Antibody substitutions against a cyclic nucleotide-binding domain

The target is a cyclic nucleotide-binding domain-containing protein from Betaproteobacteria: MSNFQIEEFSAGQTIFKLGDPATHLYFLEKGEVELIDKNERVFGVIPQGQSFGEAAILSGGIRGASIRAKGDVLCKKINNQEAAELLSTYSPLLVVIMEALLLQQTMNNAVKNT

The starting antibody Fv, with its heavy chain (HC) and light chain (LC) each numbered sequentially: VH: EVQLEQSGAELMKPGASVKISCKATGYNFTDYKIEWIKQRPGHSLEWIGEIYVGSGKTYYNEKVKGKVTFTADASSNTAYMQLSSLTSEDSAVYYCARYSKDGYYWGQGTTLTVSS VL: DIELTQSPATLSVTPGDSVSLSCRASQSVETLLHWYQQKSHESPRLLIKYATTRLSGIPSRFSGSGSGTDFTLSINSVETEDFGVYFCQQINEYPYTFGGGTKLDIK

Backbone model:
């Protein structure tokens, strides 16, 4: 799992914004990132060792939150096409399952935020 | 300017416990992790572990599991490392450090001597 | 744990010589490898991050290369302030192990 691009972000730097096209899936190798809502409020922190930006797996996926570096961070990233290809290398069914779960999560979040 | 000021040298007896402090200035303390590194005389550097001060999450080298505990106090901008059940193998210089994109800032080191 | 093997253990040179220091990892660490300099009685100093990226303020005579398991720190035209011990460290997986060091001595 070795040829992801790496990218470093400075403290306070925005990695992507709410509403942006979901072009990359990210893995947080070092540091922490903040989740920012439409009202510019921090509503969560993603710790080292987790992923974010999974909407990149969806065809036409859109960022559901802004992500900002809390302190300096190091990420590995993969574009949406490469992410889908990587998953289908293990099983084409994984892409279908992941897309279904992500769409369900998106719909569940929209219902809860009424 | 980022600075990490460590507590002074310690002379301890076997079986005791010690708490080494690392006071940070010049940056937002809760935004960064603090790493701890050990160096015995004539030996290489040994990564002990790290604490993400904001979340409180800690990661330890498996070799020090049960011997070392990291804590941090955001109100005093100070990280701590406690070593328990001291042996002569714990005699070393201990560093705290903070990585950032513009540099890797190290404390001056705390010399721990455990004498029988 | 990922083992880092540095060679040579000691390298004796005259100022003006160019040198290469080796760090070999027991498994791939991709480019997640740092190089440090430590002078006597001082804290380590980060020279090169992520195998190839020189830190601000580090002289251009220092350069890093390699990926995977085989890494090199090069010093072109060694100066007297360059003598000391050089360590590599991998940050690919916990625990973030260091190499044994290469001592750069004046001949």

All structures and binding effects described here are computer predictions, not laboratory measurements.

1. Q: True or false: LC Thr31Phe with LC Tyr50Gly weakens predicted binding. A: True, it weakens. In the starting design, LC Thr31 only grazes target Ile6, while LC Tyr50 in CDR-L2 lies against target Ile6, Glu8 and Leu74 and hydrogen-bonds to Glu8. The candidate cannot be placed reliably on the target. Losing that ring is a plausible cause, though the two substitutions are not tested separately.

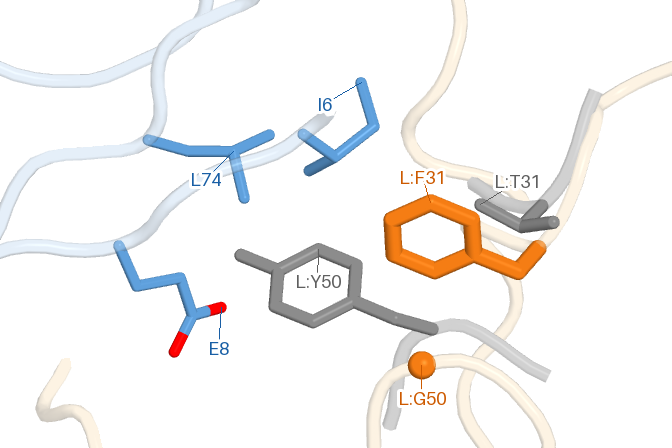
LC Tyr50Gly and LC Thr31Phe, with old side chains in gray, new ones in orange, and target Ile6, Glu8 and Leu74 in blue. The close-ups each come from a single predicted structure, whose polar contacts are dashed; only those that persist from model to model count as bonds in the text.

2. Q: Is LC Ile91Phe worth synthesizing if my goal is tighter binding? A: No, it is predicted to bind worse. LC Ile91 in CDR-L3 rests against target Lys30 and hydrogen-bonds to it through its own backbone. A bulkier ring may fit poorly among the present neighbors, but the candidate's pose is too uncertain to tell.

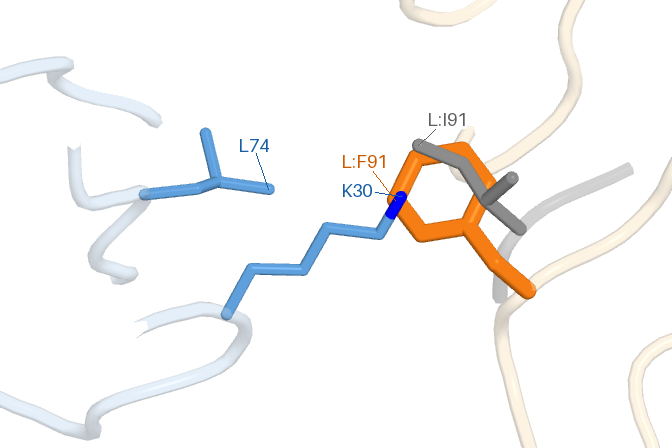
LC Ile91Phe with target Lys30 and Leu74.

3. Q: What's the binding verdict on HC Ser55Gly with HC Ser100Glu? A: Unfavorable: weaker predicted binding. HC Ser55 in CDR-H2 hydrogen-bonds to target Glu32, and HC Ser100 in CDR-H3 brushes target Asp72. No dependable pose emerges. Glycine removes a hydroxyl and glutamate could bring like charges together, so either might be responsible.

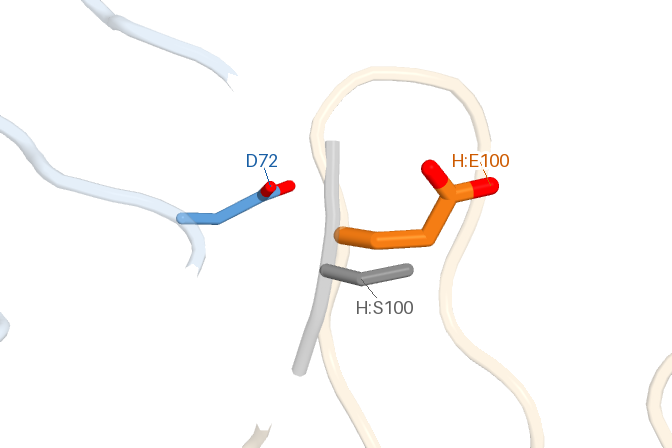
HC Ser100Glu with target Asp72.

4. Q: True or false: HC Ser100Thr alone makes a weaker binder in the model. A: True, modelled binding falls. The serine makes only marginal contact with target Asp72, and the threonine's contacts are uncertain. Threonine keeps the hydroxyl and adds just a methyl group, so the contacts do not explain the loss.

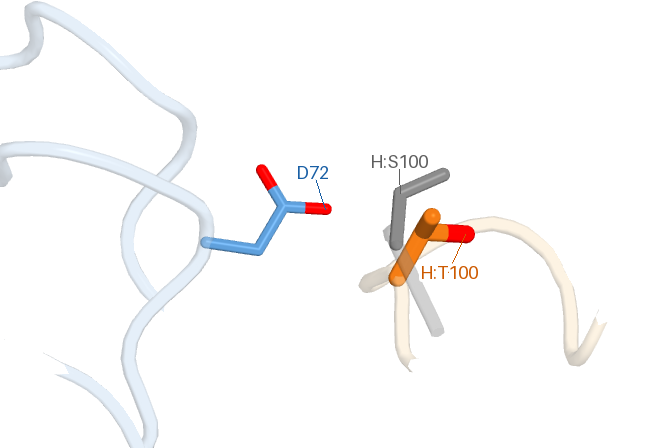
HC Ser100Thr with target Asp72.

5. Q: Is HC Tyr52Gln with LC Tyr96Leu worth making? A: No, it is expected to bind worse. HC Tyr52 in CDR-H2 covers target Gly31, Glu32 and Gln48, hydrogen-bonding to Gln48 and the Gly31 backbone. LC Tyr96 in CDR-L3 leans on target Lys30 and hydrogen-bonds to it. The candidate has no convincing pose, perhaps because both rings leave this patch without adequate replacement.

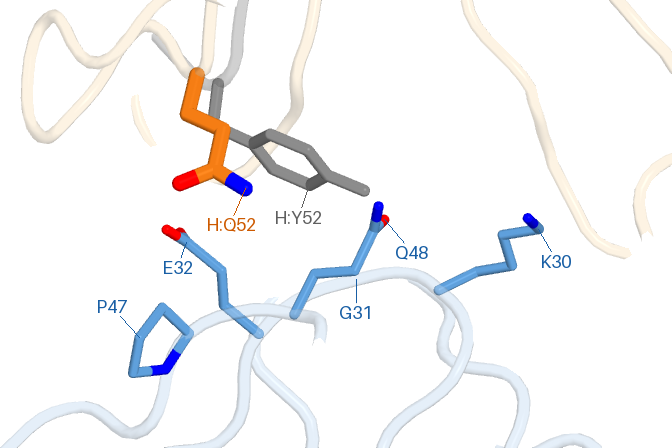
HC Tyr52Gln, overlaid on the earlier design's pose, with target Lys30, Gly31, Glu32, Pro47 and Gln48.

6. Q: What's the verdict on HC Tyr52Gly with LC Tyr96Leu? A: Unfavorable: computed binding is weaker than the current lead's. Glycine has no side chain to offer target Gly31, Glu32 and Gln48, and leucine cannot reproduce the tyrosine's hydrogen bond to target Lys30. These are likely costs, although the new interface is unresolved.

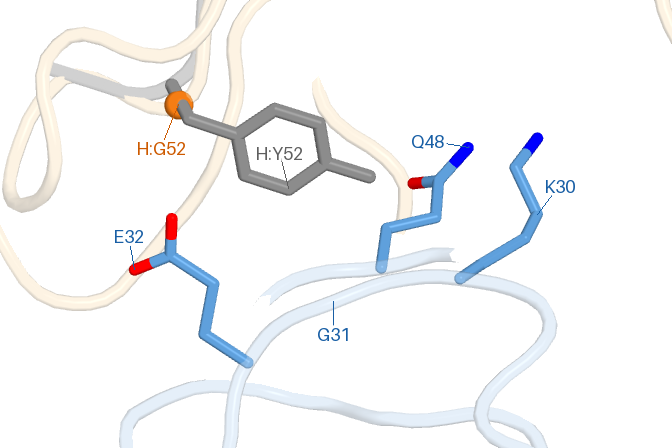
HC Tyr52Gly with target Lys30, Gly31, Glu32 and Gln48.

7. Q: True or false: LC Glu30Trp lowers predicted affinity. A: True, it drops. LC Glu30 in CDR-L1 forms a salt bridge with target Lys76. Where the tryptophan would sit is unclear, but it carries no charge, which suggests that a large aromatic surface does not make up for the ion pair.

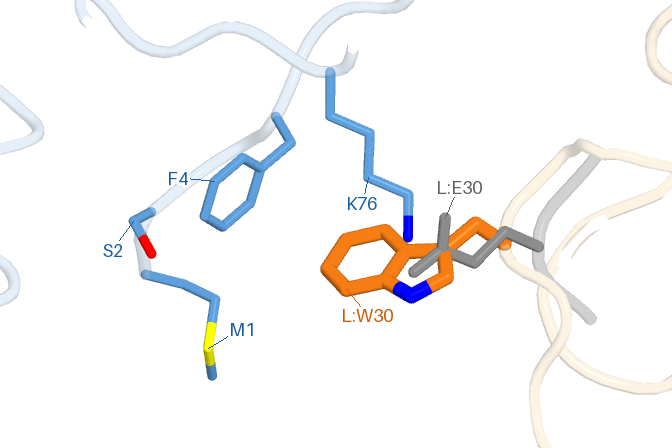
LC Glu30Trp with target Met1, Ser2, Phe4 and Lys76.

8. Q: Would HC Tyr52His with HC Lys101His be worth synthesizing? A: No, the prediction is for poorer binding. HC Lys101 in CDR-H3 lies along target Glu8 and hydrogen-bonds to that residue's backbone, while its own backbone bonds to target Asp72. Histidine, shorter and mostly neutral, may suit this acidic patch less well. The tyrosine's contacts around target Gln48 are also at stake, and without a trustworthy pose the blame cannot be divided.

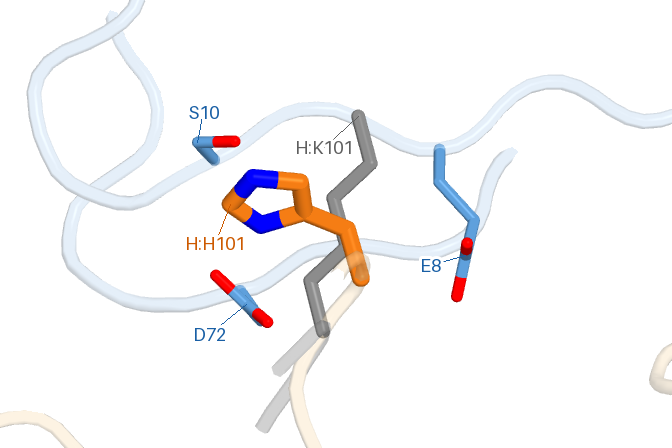
HC Lys101His with target Glu8, Ser10 and Asp72.

9. Q: What's the binding verdict on HC Tyr99Gly with LC Thr31Glu? A: Unfavorable: weaker modelled binding. HC Tyr99 in CDR-H3 presses against target Glu8 and hydrogen-bonds to it, whereas LC Thr31 hardly reaches target Ile6. The new contacts are undetermined. Removing the tyrosine seems the likelier cost, but the added negative charge could also matter.

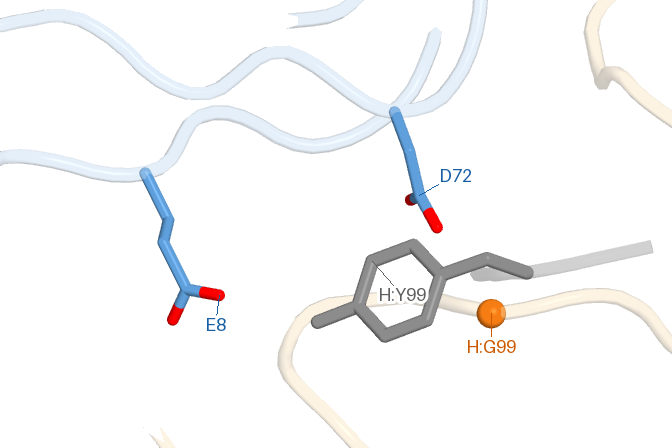
HC Tyr99Gly with target Glu8 and Asp72.

10. Q: True or false: combining HC Tyr52Thr, HC Ser55Asn and LC Tyr96Trp weakens computed binding. A: True, so the starting design remains the current lead. The original residues hydrogen-bond across target Lys30, Gly31, Glu32 and Gln48. Their replacements can also form hydrogen bonds but may have the wrong reach, an inference with no reliable pose to check it against.

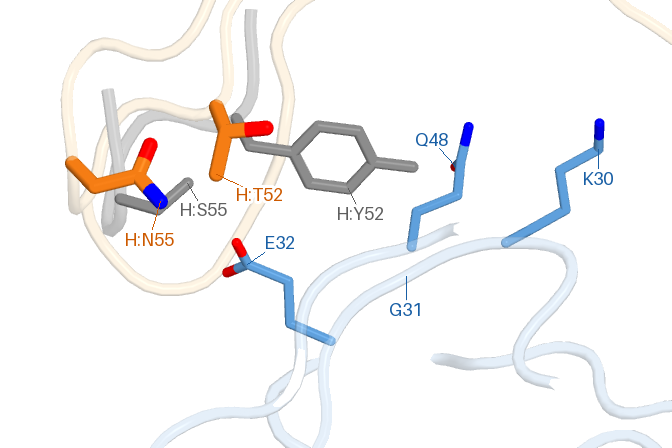
HC Tyr52Thr and HC Ser55Asn, overlaid on the earlier design's pose, with target Lys30, Gly31, Glu32 and Gln48.

11. Q: Is a candidate with HC Tyr52Ser, HC Gly54Tyr and LC Tyr50His worth making? A: Yes, it is predicted to bind far better, and it becomes the current lead. HC Ser52 gives up the tyrosine's contacts and hydrogen-bonds to target Glu32. HC Tyr54 lays a ring against target Val45 and Lys70, where glycine had no lasting contact. LC His50 still sits against target Glu8 and Leu74, without the hydrogen bond. Elsewhere, HC Tyr32 bonds to the backbone of target Asp72, and HC Lys33 meets target Gln48. Target Lys30 trades its hydrogen bonds with LC Ile91 and LC Tyr96 for a salt bridge with HC Glu35. Relocating the aromatic bulk in CDR-H2 may let the interface settle differently, but no single substitution can take the credit.

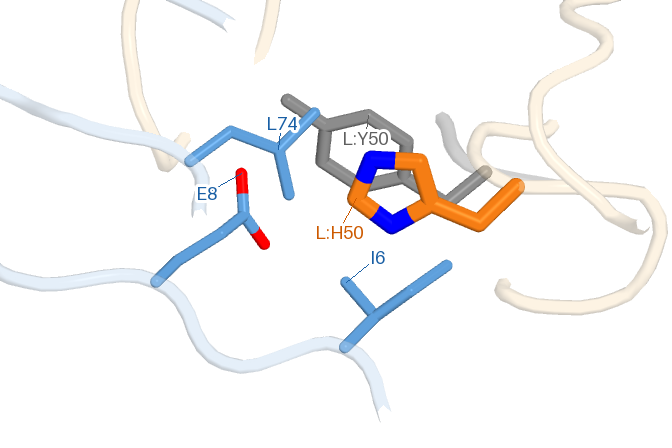
LC Tyr50His with target Ile6, Glu8 and Leu74.

12. Q: What's the verdict on LC Ile91Phe with LC Tyr96Glu? A: Favorable: stronger predicted binding, and both are carried forward. LC Ile91 only skims target Glu29, Lys30 and Leu74, whereas phenylalanine nestles against the latter two. LC position 96 exchanges a hydrogen bond to target Gln48 for a salt bridge with Lys30. HC Lys101 gains a hydrogen bond to target Ser10, and LC Leu32 loses its packing against target Ile6. A ring and a carboxylate plausibly suit the target lysine's hydrocarbon stem and charged tip. Since LC Ile91Phe alone fares worse in candidate 2, its value appears to depend on its surroundings.

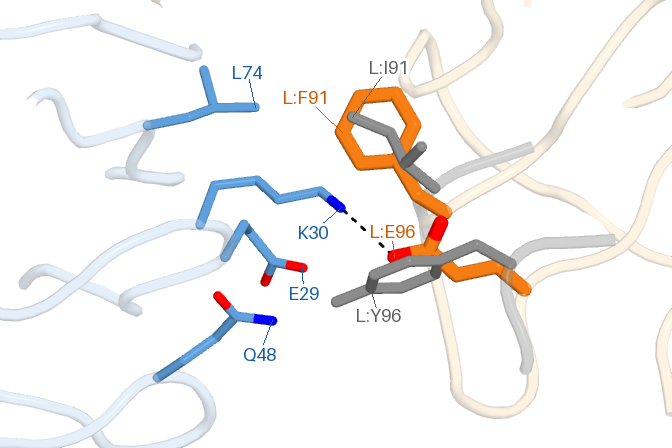
LC Ile91Phe and LC Tyr96Glu with target Glu29, Lys30, Gln48 and Leu74.

13. Q: True or false: HC Tyr104Glu weakens predicted binding. A: False; it barely shifts, and the current lead is kept. HC Tyr104 in CDR-H3 hydrogen-bonds to target Lys30, while the glutamate makes no consistent contact. That bond may be dispensable because the lysine already pairs with HC Glu35 and LC Glu96.

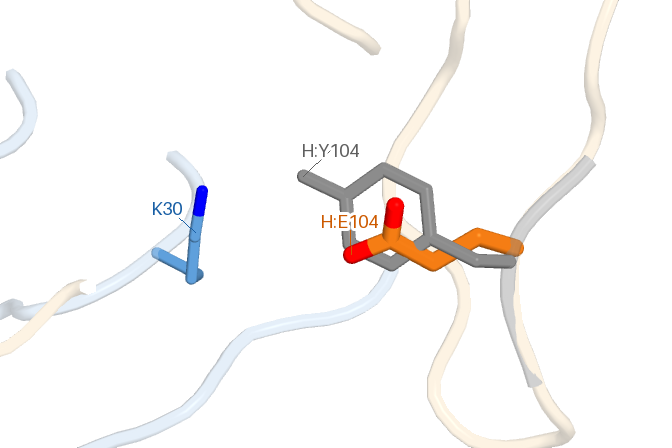
HC Tyr104Glu with target Lys30.

14. Q: Is LC Lys49Gln worth synthesizing? A: No, it is expected to bind worse. This framework lysine forms a salt bridge with target Glu8, which the neutral glutamine scarcely contacts. HC Lys101 also loses its bond to target Ser10. New packing of LC Glu30 against target Lys76 and LC Leu32 against target Ile6 apparently fails to compensate.

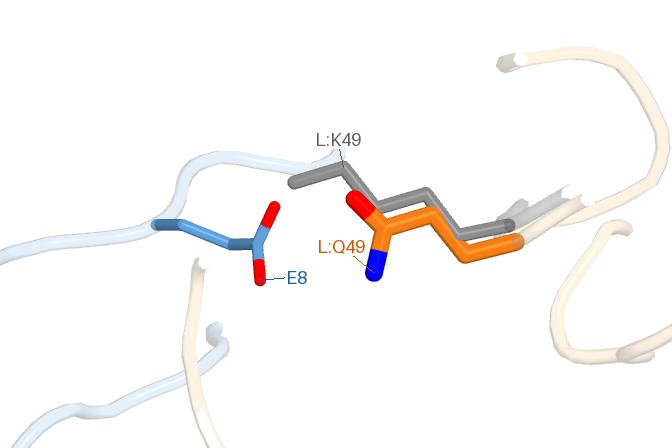
LC Lys49Gln with target Glu8.

15. Q: What's the binding verdict on HC Lys33Asn? A: Favorable: modelled binding strengthens, making this the current lead. The CDR-H1 lysine merely rests against target Gln48, while asparagine hydrogen-bonds to it. HC Lys57 now reaches target Pro47, and HC Tyr59 lies against target Gln48 and bonds to its backbone, although LC His50 loses contact with target Ile6. A short, neutral amide is a natural partner for glutamine and may let CDR-H2 approach this target loop more closely.

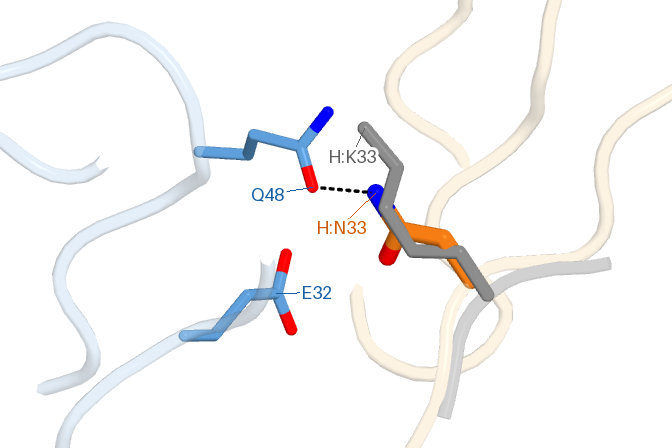
HC Lys33Asn with target Glu32 and Gln48.

16. Q: True or false: HC Asp31Leu with HC Glu35Gly reduces computed affinity. A: True, and by a wide margin. HC Leu31 preserves the packing against target Lys70 and the backbone hydrogen bond with target Gly31, but loses the aspartate's salt bridge to Lys70. HC Gly35 loses the bridge to target Lys30 and offers no steady contact instead. The missing CDR-H1 charges are the likely cause, though their separate shares are unknown.

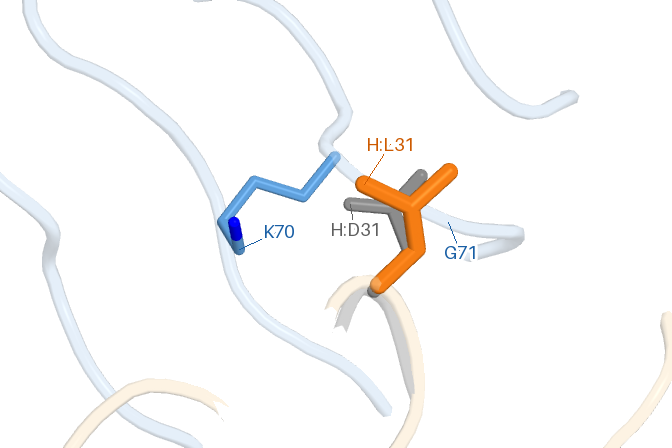
HC Asp31Leu with target Lys70 and Gly71.

17. Q: Would HC Ser52Asn be worth making? A: No, it is predicted to bind much worse. Like serine, asparagine hydrogen-bonds to target Glu32. However, HC Asp31 and HC Tyr59 lose their bonds to the target backbone at Gly71 and Gln48, respectively, and HC Lys57 leaves target Pro47. In this interface, the larger side chain may keep its own bond at the price of displacing its neighbors.

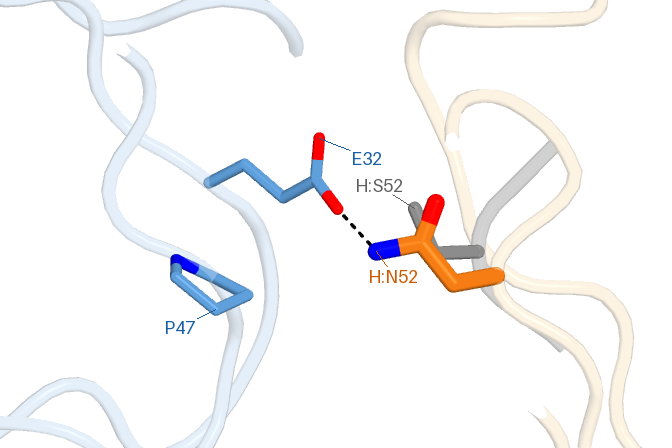
HC Ser52Asn with target Glu32 and Pro47.

18. Q: What's the verdict on HC Tyr59Asn with HC Tyr99Gly? A: Strongly unfavorable: far weaker predicted binding. In the current lead, HC Tyr59 holds target Gln48, while HC Tyr99 hydrogen-bonds to target Glu8 and fits against target Lys30, Asp72, Val73 and Leu74. The candidate yields no credible pose. Stripping rings from both patches probably removes too much packing, though neither loss is isolated.

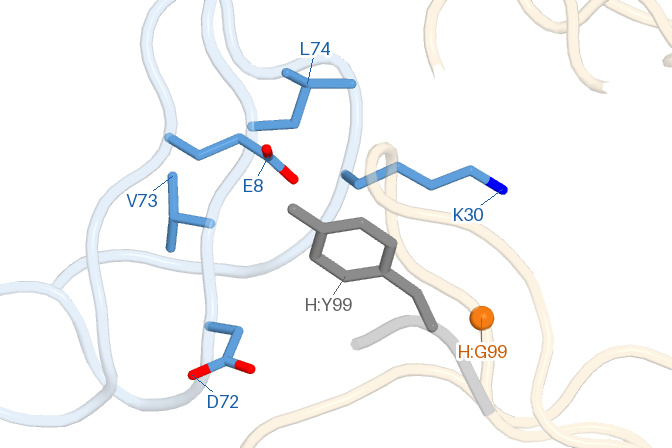
HC Tyr99Gly, overlaid on the earlier design's pose, with target Glu8, Lys30, Asp72, Val73 and Leu74.

The best design overall is candidate 15, which carries HC Lys33Asn, Tyr52Ser and Gly54Tyr together with LC Tyr50His, Ile91Phe and Tyr96Glu. Its interface is confidently modelled, and it is predicted to bind far better than the starting design.

Its sequence is: VH: EVQLEQSGAELMKPGASVKISCKATGYNFTDYNIEWIKQRPGHSLEWIGEISVYSGKTYYNEKVKGKVTFTADASSNTAYMQLSSLTSEDSAVYYCARYSKDGYYWGQGTTLTVSS VL: DIELTQSPATLSVTPGDSVSLSCRASQSVETLLHWYQQKSHESPRLLIKHATTRLSGIPSRFSGSGSGTDFTLSINSVETEDFGVYFCQQFNEYPETFGGGTKLDIK

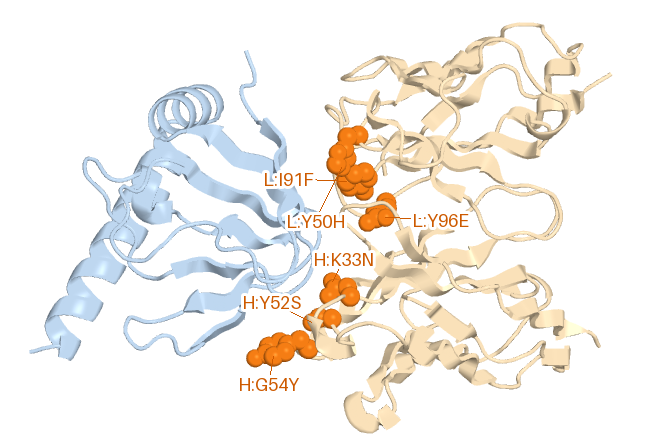
The whole final complex, with the target in pale blue, the binder in pale orange, and side chains that differ from the start as orange spheres.

What does this target want from a binder? The predictions favor complementary charges: HC Glu35 and LC Glu96 for target Lys30, HC Asp31 for target Lys70, LC Glu30 for target Lys76, and LC Lys49 and HC Lys101 beside target Glu8.

They also favor aromatic packing, with HC Tyr99 and LC Phe91 against target Lys30 and Leu74, LC His50 against target Glu8 and Leu74, and HC Tyr54 against target Val45 and Lys70. The support for these rings comes from combined substitutions. Compact polar residues suit the remaining patch: HC Ser52 for target Glu32, and HC Asn33, alongside HC Tyr59, for target Gln48.

The predictions argue against removing salt bridges, replacing interface rings with glycine, or enlarging HC Ser52 to asparagine and, at least in the starting design, HC Ser100 to threonine or glutamate. An extra acid at HC position 104 brings no predicted gain. They also favor judging each substitution in context, since LC Ile91Phe is a setback alone in the starting design yet belongs to the best one.